Scientist: The target is a pyrrolo-quinoline quinone repeat domain-containing protein from Umbelopsis, possibly just one domain of it. Its site spans strands and loops, mixing nonpolar side chains with charged and polar groups.

The target sequence is: MASKLDRNDLLVVSTHSKIYCLNKKTGSRIWRKEYSASVKGPPISLFINDADLLIAAAKGTAYGYDLFTGSFKWKNEMDGMGFHDVAVSSTPTNSVAHLAPSYQASSERPPAYTASHKSVVILCSHGTVIGVDSTTGKKIWRYMCPDGSHDMPAVISEMDKVYIGCGRMVSALNPKNGQKIWSVHASNGVLGSCGMTMATV

The starting minibinder is: QYYNLRPWASRPPEDFAEFLAQEAEYLRKNAAEVARFFRESFSRGKRERILEVLRELAAEPDGQYARFTEADVALLL

The predicted pose of the binder on its target:
């Protein structure tokens, strides 16, 4: 048991400018990483993609870490996006998406992602969205939210579509190139911008 | 399809330029409103910077904003 670490046993939390990976069954610490030297920092947005990449983002900076070890993989400075809170997501990988419920991840450590399909990390902040290569951390594309909201955005990523909530606008983008599929006002009569949250099945 | 342009006045001019290049069709359909906002909401230096960035983006035929052209820049003038 102790020698077989399953991704489904992991709970990643952030507080006090640190990131902790805990065992869900015991609460025991598996690893810890310092995010910044600050004693108290802003909320750090966390996302785990299905290729065992942990993305952590706050105040206009994003980091990629290995999920199991906390080892650094890349940094993105989110140039031109200021020092605001960041909403983060990542598109699924085809190798995990094609595995049926009979997938055997629970009996041994999941393999590292090596499939032919590339995942895109989506970072949203300051009315701007960037798509980032999940392997290298390099920006692929930019999208300017139409109403230019400064409020906390929302993001949900699917295989071929990313939904962005920014102020009163919802946009659907192609995650490969940032091209807009559609955008609509969620609210037509609201004065000013506001934060947005989203949910889907 | 109306966008609220007011927030762009408080953002870096480069962001507004990139927004217009991304939304070239909106600019074409609403040129008078956008041009008025451009003239009234930005200082001369910011307007010059916006135009500079837009001309650079229009000159990238294979870039992310390939549908944006020099003719679109003229709509602000």
């Amino acid at each position: 048991m102790a020698s077989k670490l399953d991704r489904n046993d992991l709970l990643v939390v952030s507080t006090h400018s640190k990131i902790y990976c805990l065992n869900k069954k015991t609460g025991s610490r598996i690893w810890r990483k310092e995010y910044s030297a600050s004693v108290k920092g802003p909320p750090i947005s966390l996302f785990i993609n299905d290729a065992d990449l942990l993305i952590a983002a706050a105040k206009g900076t994003a980091y990629g870490y290995d999920l199991f070890t906390g080892s650094f993989k890349w940094k993105n400075e989110m140039d031109g996006m200021g020092f605001h809170d960041v909403a983060v997501s990542s598109t699924p990988t085809n190798s995990v998406a094609h595995l049926a419920p009979s997938y055997q991840a629970s009996s041994e450590r999941p393999p590292a992602y090596t499939a032919s399909h590339k995942s895109v990390v989506i970072l949203c902040s300051h009315g701007t969205v960037i798509g980032v290569d999940s392997t290298t951390g390099k920006k692929i594309w930019r999208y300017m939210c139409p109403d230019g909201s400064h409020d906390m955005p929302a993001v949900i990523s699917e295989m071929d579509k990313v939904y962005i909530g920014c102020g009163r606008m919802v946009s659907a983008l192609n995650p490969k190139n940032g091209q807009k599929i559609w955008s609509v006002h969620a609210s037509n009569g609201v004065l000013g911008s506001c934060g947005m949250t989203m949910a889907t099945v | 399809q109306y966008y609220n342009l007011r927030p762009w006045a408080s953002r870096p001019p480069e962001d507004f330029a990139e927004f217009l290049a991304q939304e070239a069709e909106y600019l074409r359909k609403n040129a008078a409103e956008v041009a008025r906002f451009f003239r009234e909401s930005f200082s001369r230096g910011k307007r010059e910077r916006i135009l500079e960035v837009l001309r650079e983006l229009a000159a990238e035929p294979d870039g992310q904003y390939a549908r944006f052209t020099e003719a679109d820049v003229a709509l602000l003038l």

Colleague: All the structures and binding effects we discuss are computed rather than measured.

Scientist: What happens with E18R and F19I, in the binder's second helix?

Colleague: Predicted affinity falls sharply, so the starting design remains the current lead. Binder E18 forms a salt bridge with target R142, and F19 rests on target M144 and P146. The variant cannot be placed reliably. Charge repulsion or poorer nonpolar packing could be responsible, but their effects aren't separated.

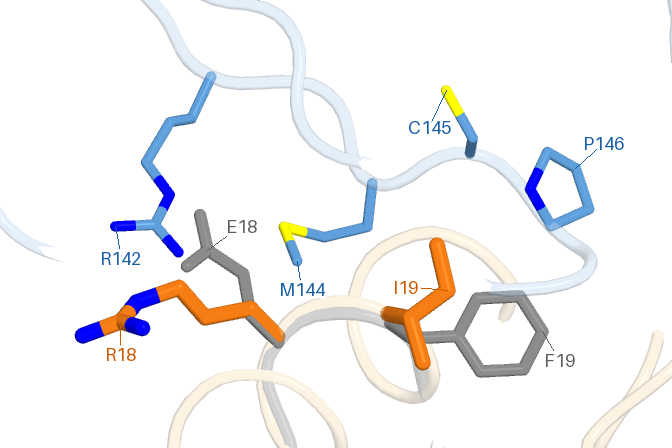
E18R and F19I overlaid on the earlier pose near target R142, M144 and P146, with old side chains gray, new ones orange and target residues blue. Each close-up shows one of several predicted models, with close polar atoms joined by dashes; only those that persist from model to model count as bonds in the text.

Scientist: And W8Y with E23P?

Colleague: That is a large predicted loss. W8, in the binder's first helix, lies against target M144 and G148 and hydrogen-bonds to the P146 backbone. Binder loop residue E23 pairs with target K180. No dependable pose emerges; the smaller ring, the lost charge or proline's rigidity might contribute.

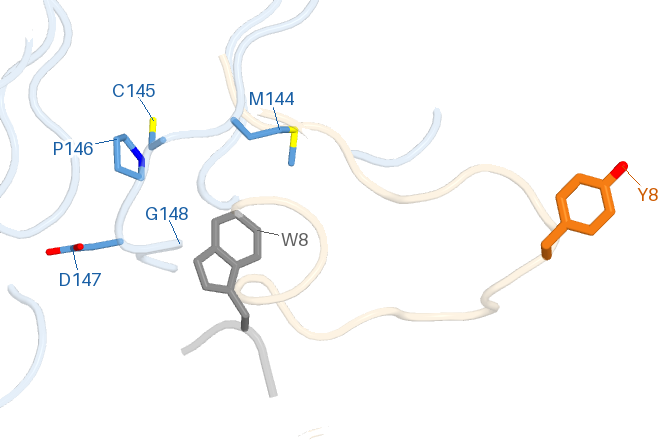
W8Y overlaid on the earlier pose, beside target M144, P146 and G148.

Scientist: What about A32D, in the third helix?

Colleague: It comes out far ahead in the prediction and becomes the current lead. Neither alanine nor aspartate makes steady contact with the target. Binder S10 gains a hydrogen bond to target H150, but the contacts don't explain how this mutation helps.

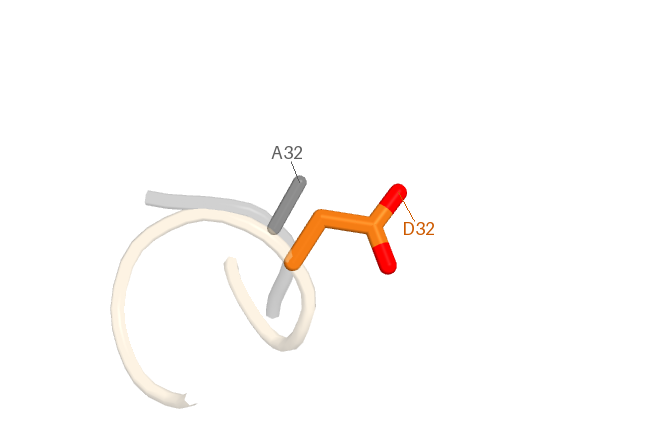
A32D, with no target residue near enough to draw.

Scientist: Keeping D32, how does S10L fare?

Colleague: Predicted binding is reduced. Leucine at this first-helix position cannot make serine's hydrogen bond to target H150 and finds no lasting partner. Binder R11 gains contact with target G127, which apparently doesn't compensate.

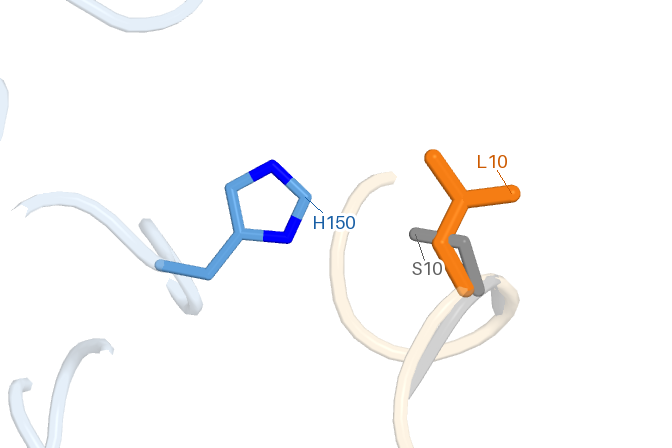
S10L beside target H150.

Scientist: Suppose we combine N4Y and Q22V?

Colleague: The pair is predicted to be very harmful. In the current lead, loop residue N4 only grazes target D147 and R168, while second-helix Q22 sits against target Y143 and M144 and hydrogen-bonds to the M144 backbone. Valine's side chain cannot make that bond, but with two mutations and no trustworthy pose, the cause is uncertain.

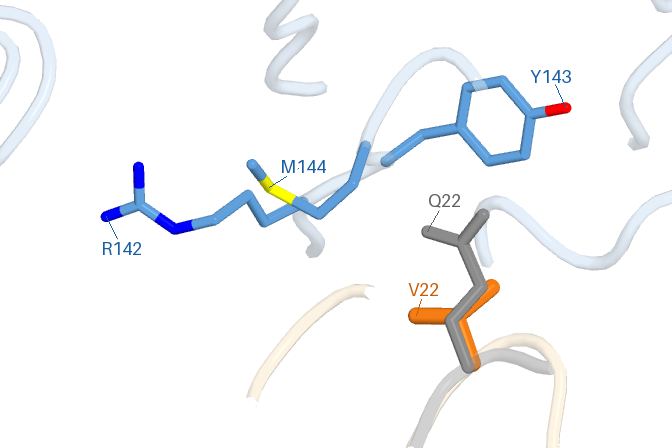
Q22V overlaid on the earlier pose, near target R142, Y143 and M144.

Scientist: What does R11A do?

Colleague: Predicted affinity falls. From a binder loop, R11 reaches target H126 and H150, hydrogen-bonding to T128 and the backbones of H126 and S149. Alanine keeps none of this, presumably lacking the reach and polar tip. Elsewhere, binder Y2 loses its backbone bond to target H185, and binder P7 and W8 leave target G148, while binder G63 and Q64 pick up target Q179 and G178.

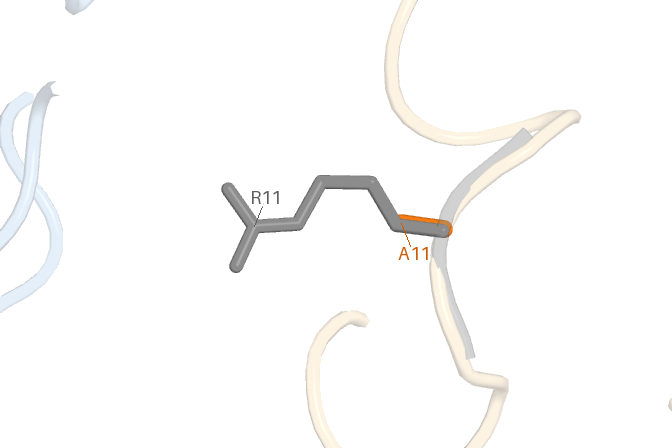
R11A with the old binder overlaid on the new pose and no target residue near enough to draw.

Scientist: And S10R?

Colleague: It comes out behind the current lead in the prediction. Like leucine, arginine gives up the bond to target H150 without a steady replacement, although binder R11 gains a bond to the target's G148 backbone. A small hydroxyl-bearing residue seems to suit this spot.

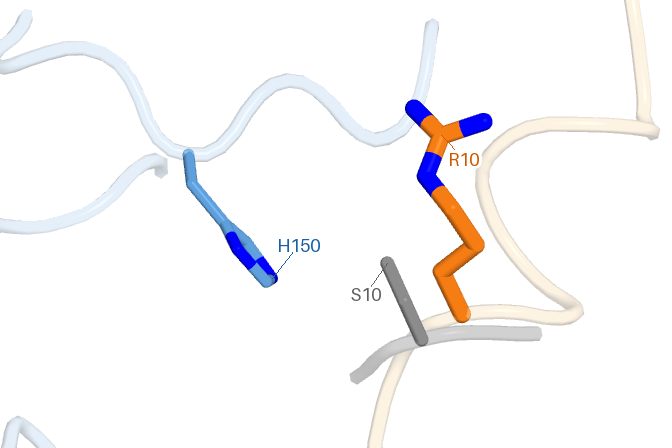
S10R beside target H150.

Scientist: How about Y2K with E18R?

Colleague: Predicted binding is greatly reduced. The current lead's Y2 bonds through its backbone to target H185, and its E18 pairs with target R142; the variant has no reliable placement. Both E18R variants fare badly, suggesting repulsion from R142, though neither isolates that mutation.

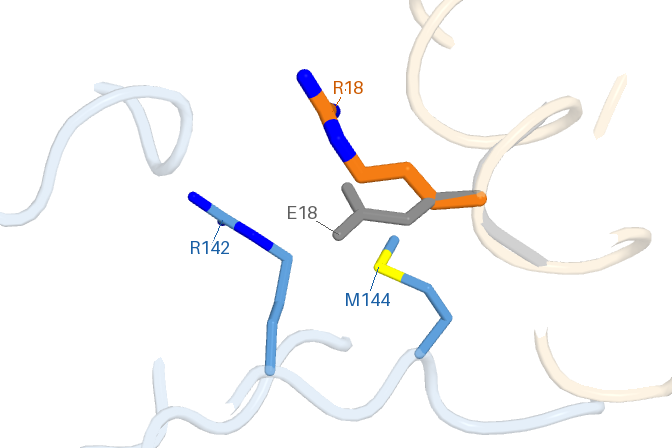
E18R overlaid on the earlier pose, near target R142 and M144.

Scientist: What about E18Y with E33A?

Colleague: That is a predicted gain, and both mutations join D32 in the current lead. Y18 loses the salt bridge but still lies against target R142 and M144, plausibly because an aromatic ring suits arginine's flat end and methionine's nonpolar chain. Binder position 33, in the third helix, has no steady target contact before or after. Neither mutation can take sole credit.

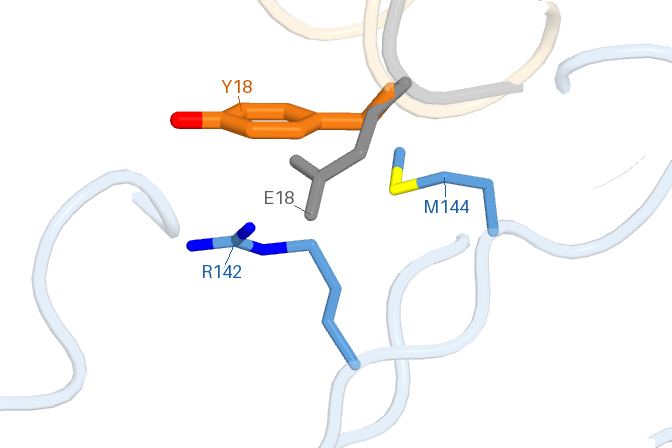
E18Y beside target R142 and M144.

Scientist: From there, what does Q22E do?

Colleague: Predicted affinity drops steeply. Glutamine fits against target Y143 and M144 and bonds to the M144 backbone, whereas glutamate yields no convincing pose. Their shapes are similar, so the likely cause is losing the amide's hydrogen-bond donor, or placing a charge against the backbone.

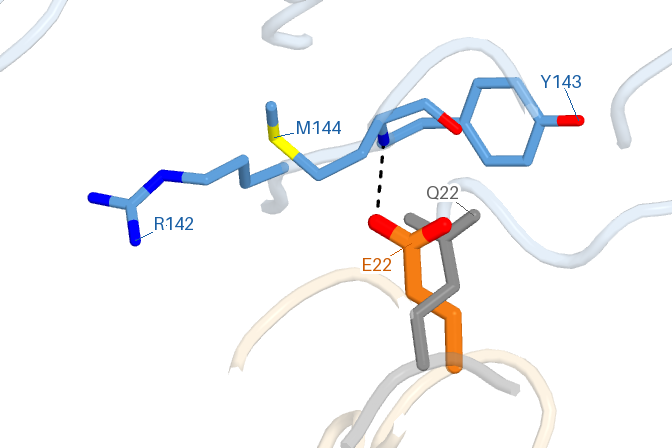
Q22E beside target R142, Y143 and M144.

Scientist: And R11I together with F19K?

Colleague: This variant lands far behind in the prediction, with its placement unresolved. Isoleucine cannot reproduce R11's hydrogen bonds to target H126, T128 and S149, and lysine puts a charge where F19 covers target M144 and P146. Either could matter.

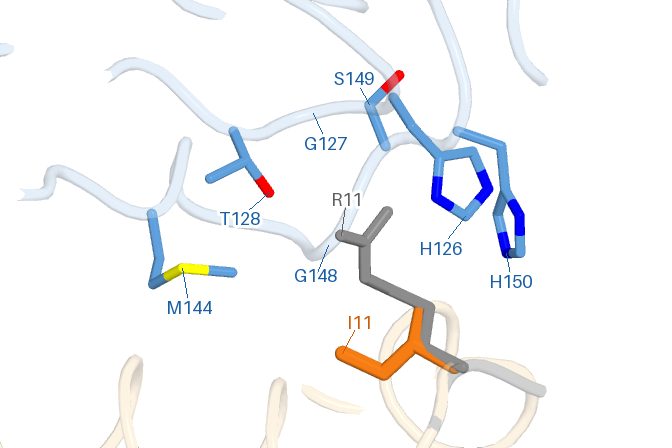
R11I overlaid on the earlier pose, near target H126, T128, S149 and H150.

Scientist: How do N4K and R11S fare?

Colleague: They bring a large predicted loss. Binder N4's backbone bond to target D147 disappears, and K4 lies against target R168, putting positive charges together. S11 replaces arginine's network with a hydrogen bond to target H150, while binder S10 loses its own. Binder Y18 gains a bond to target R142, but repulsion and the lost network may outweigh it.

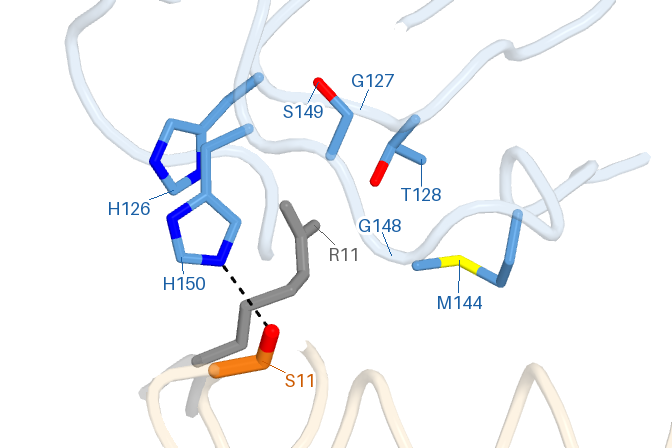
R11S near target H126, T128, S149 and H150.

Scientist: What happens with E23D and A24P?

Colleague: Together they are predicted to be harmful. D23 keeps the salt bridge to target K180, and binder position 24 has no steady target contact either way. Binder Q1 gains a bond to the target's S183 backbone, while binder R11 stops resting on target H126. Proline may disturb the third helix, or the shorter acid may shift the binder.

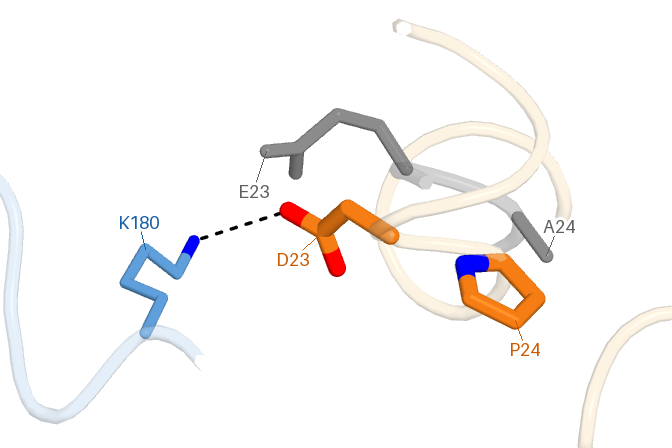
E23D and A24P, with target K180.

Scientist: What about Q64V?

Colleague: Predicted binding is much reduced. From a binder loop, Q64 leans on target W141 and hydrogen-bonds to the R142 backbone. Valine touches target G178 instead. Binder S10 also loses target H150, and binder R11 loses packing against target H126 and G148, suggesting that glutamine helps position the whole binder.

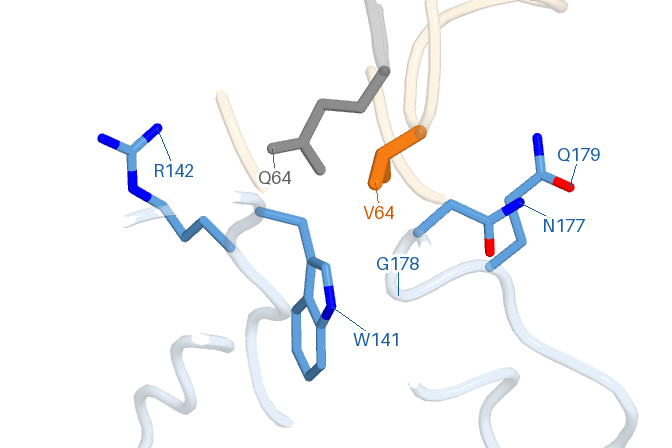
Q64V near target W141, R142 and G178.

Scientist: And W8Y alone?

Colleague: It is a large predicted loss. Tryptophan spans target M144, D147 and G148. Tyrosine keeps M144 and bonds to the target's C145 backbone, but loses the others. The broader ring seems to matter more than that new bond.

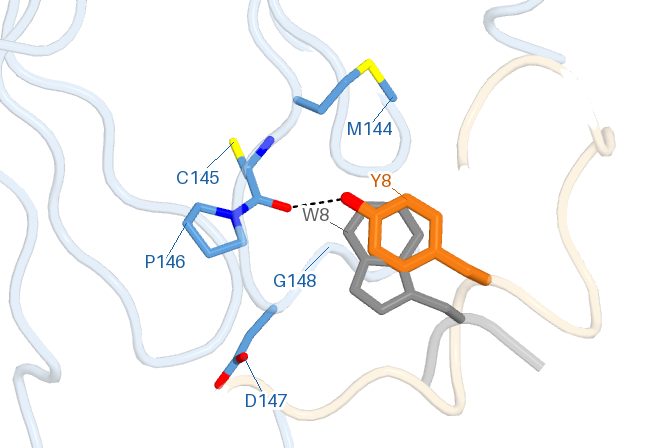
W8Y beside target M144, C145, D147 and G148.

Scientist: Which design is best overall?

Colleague: The one carrying A32D, E18Y and E33A, which is far ahead of the start in the prediction and has a confidently modelled interface.

Its sequence is: QYYNLRPWASRPPEDFAYFLAQEAEYLRKNADAVARFFRESFSRGKRERILEVLRELAAEPDGQYARFTEADVALLL

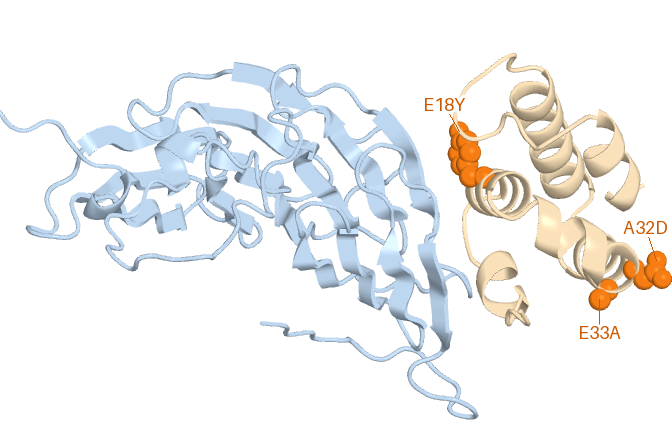
The final complex, with the target pale blue, the binder pale orange and side chains that differ from the start as orange spheres.

Scientist: So what does this target want from a binder?

Colleague: The predictions favor aromatic rings around target M144, supplied by binder W8, Y18 and F19, with the clearest evidence for tryptophan. They favor glutamines at binder positions 22 and 64 to bond with the target backbone, a small serine at 10 for target H150, and a long arginine at 11 to reach target H126, T128 and S149. An acid at binder position 23 pairs with target K180, and binder D32 is favored without steady target contact.

They argue against shrinking W8, swapping those hydrogen-bonding side chains for nonpolar ones, making position 22 acidic or enlarging position 10. More tentatively, since these mutations come paired, avoid positive charges facing target R142 or R168, replacing binder F19, and proline at binder positions 23 or 24.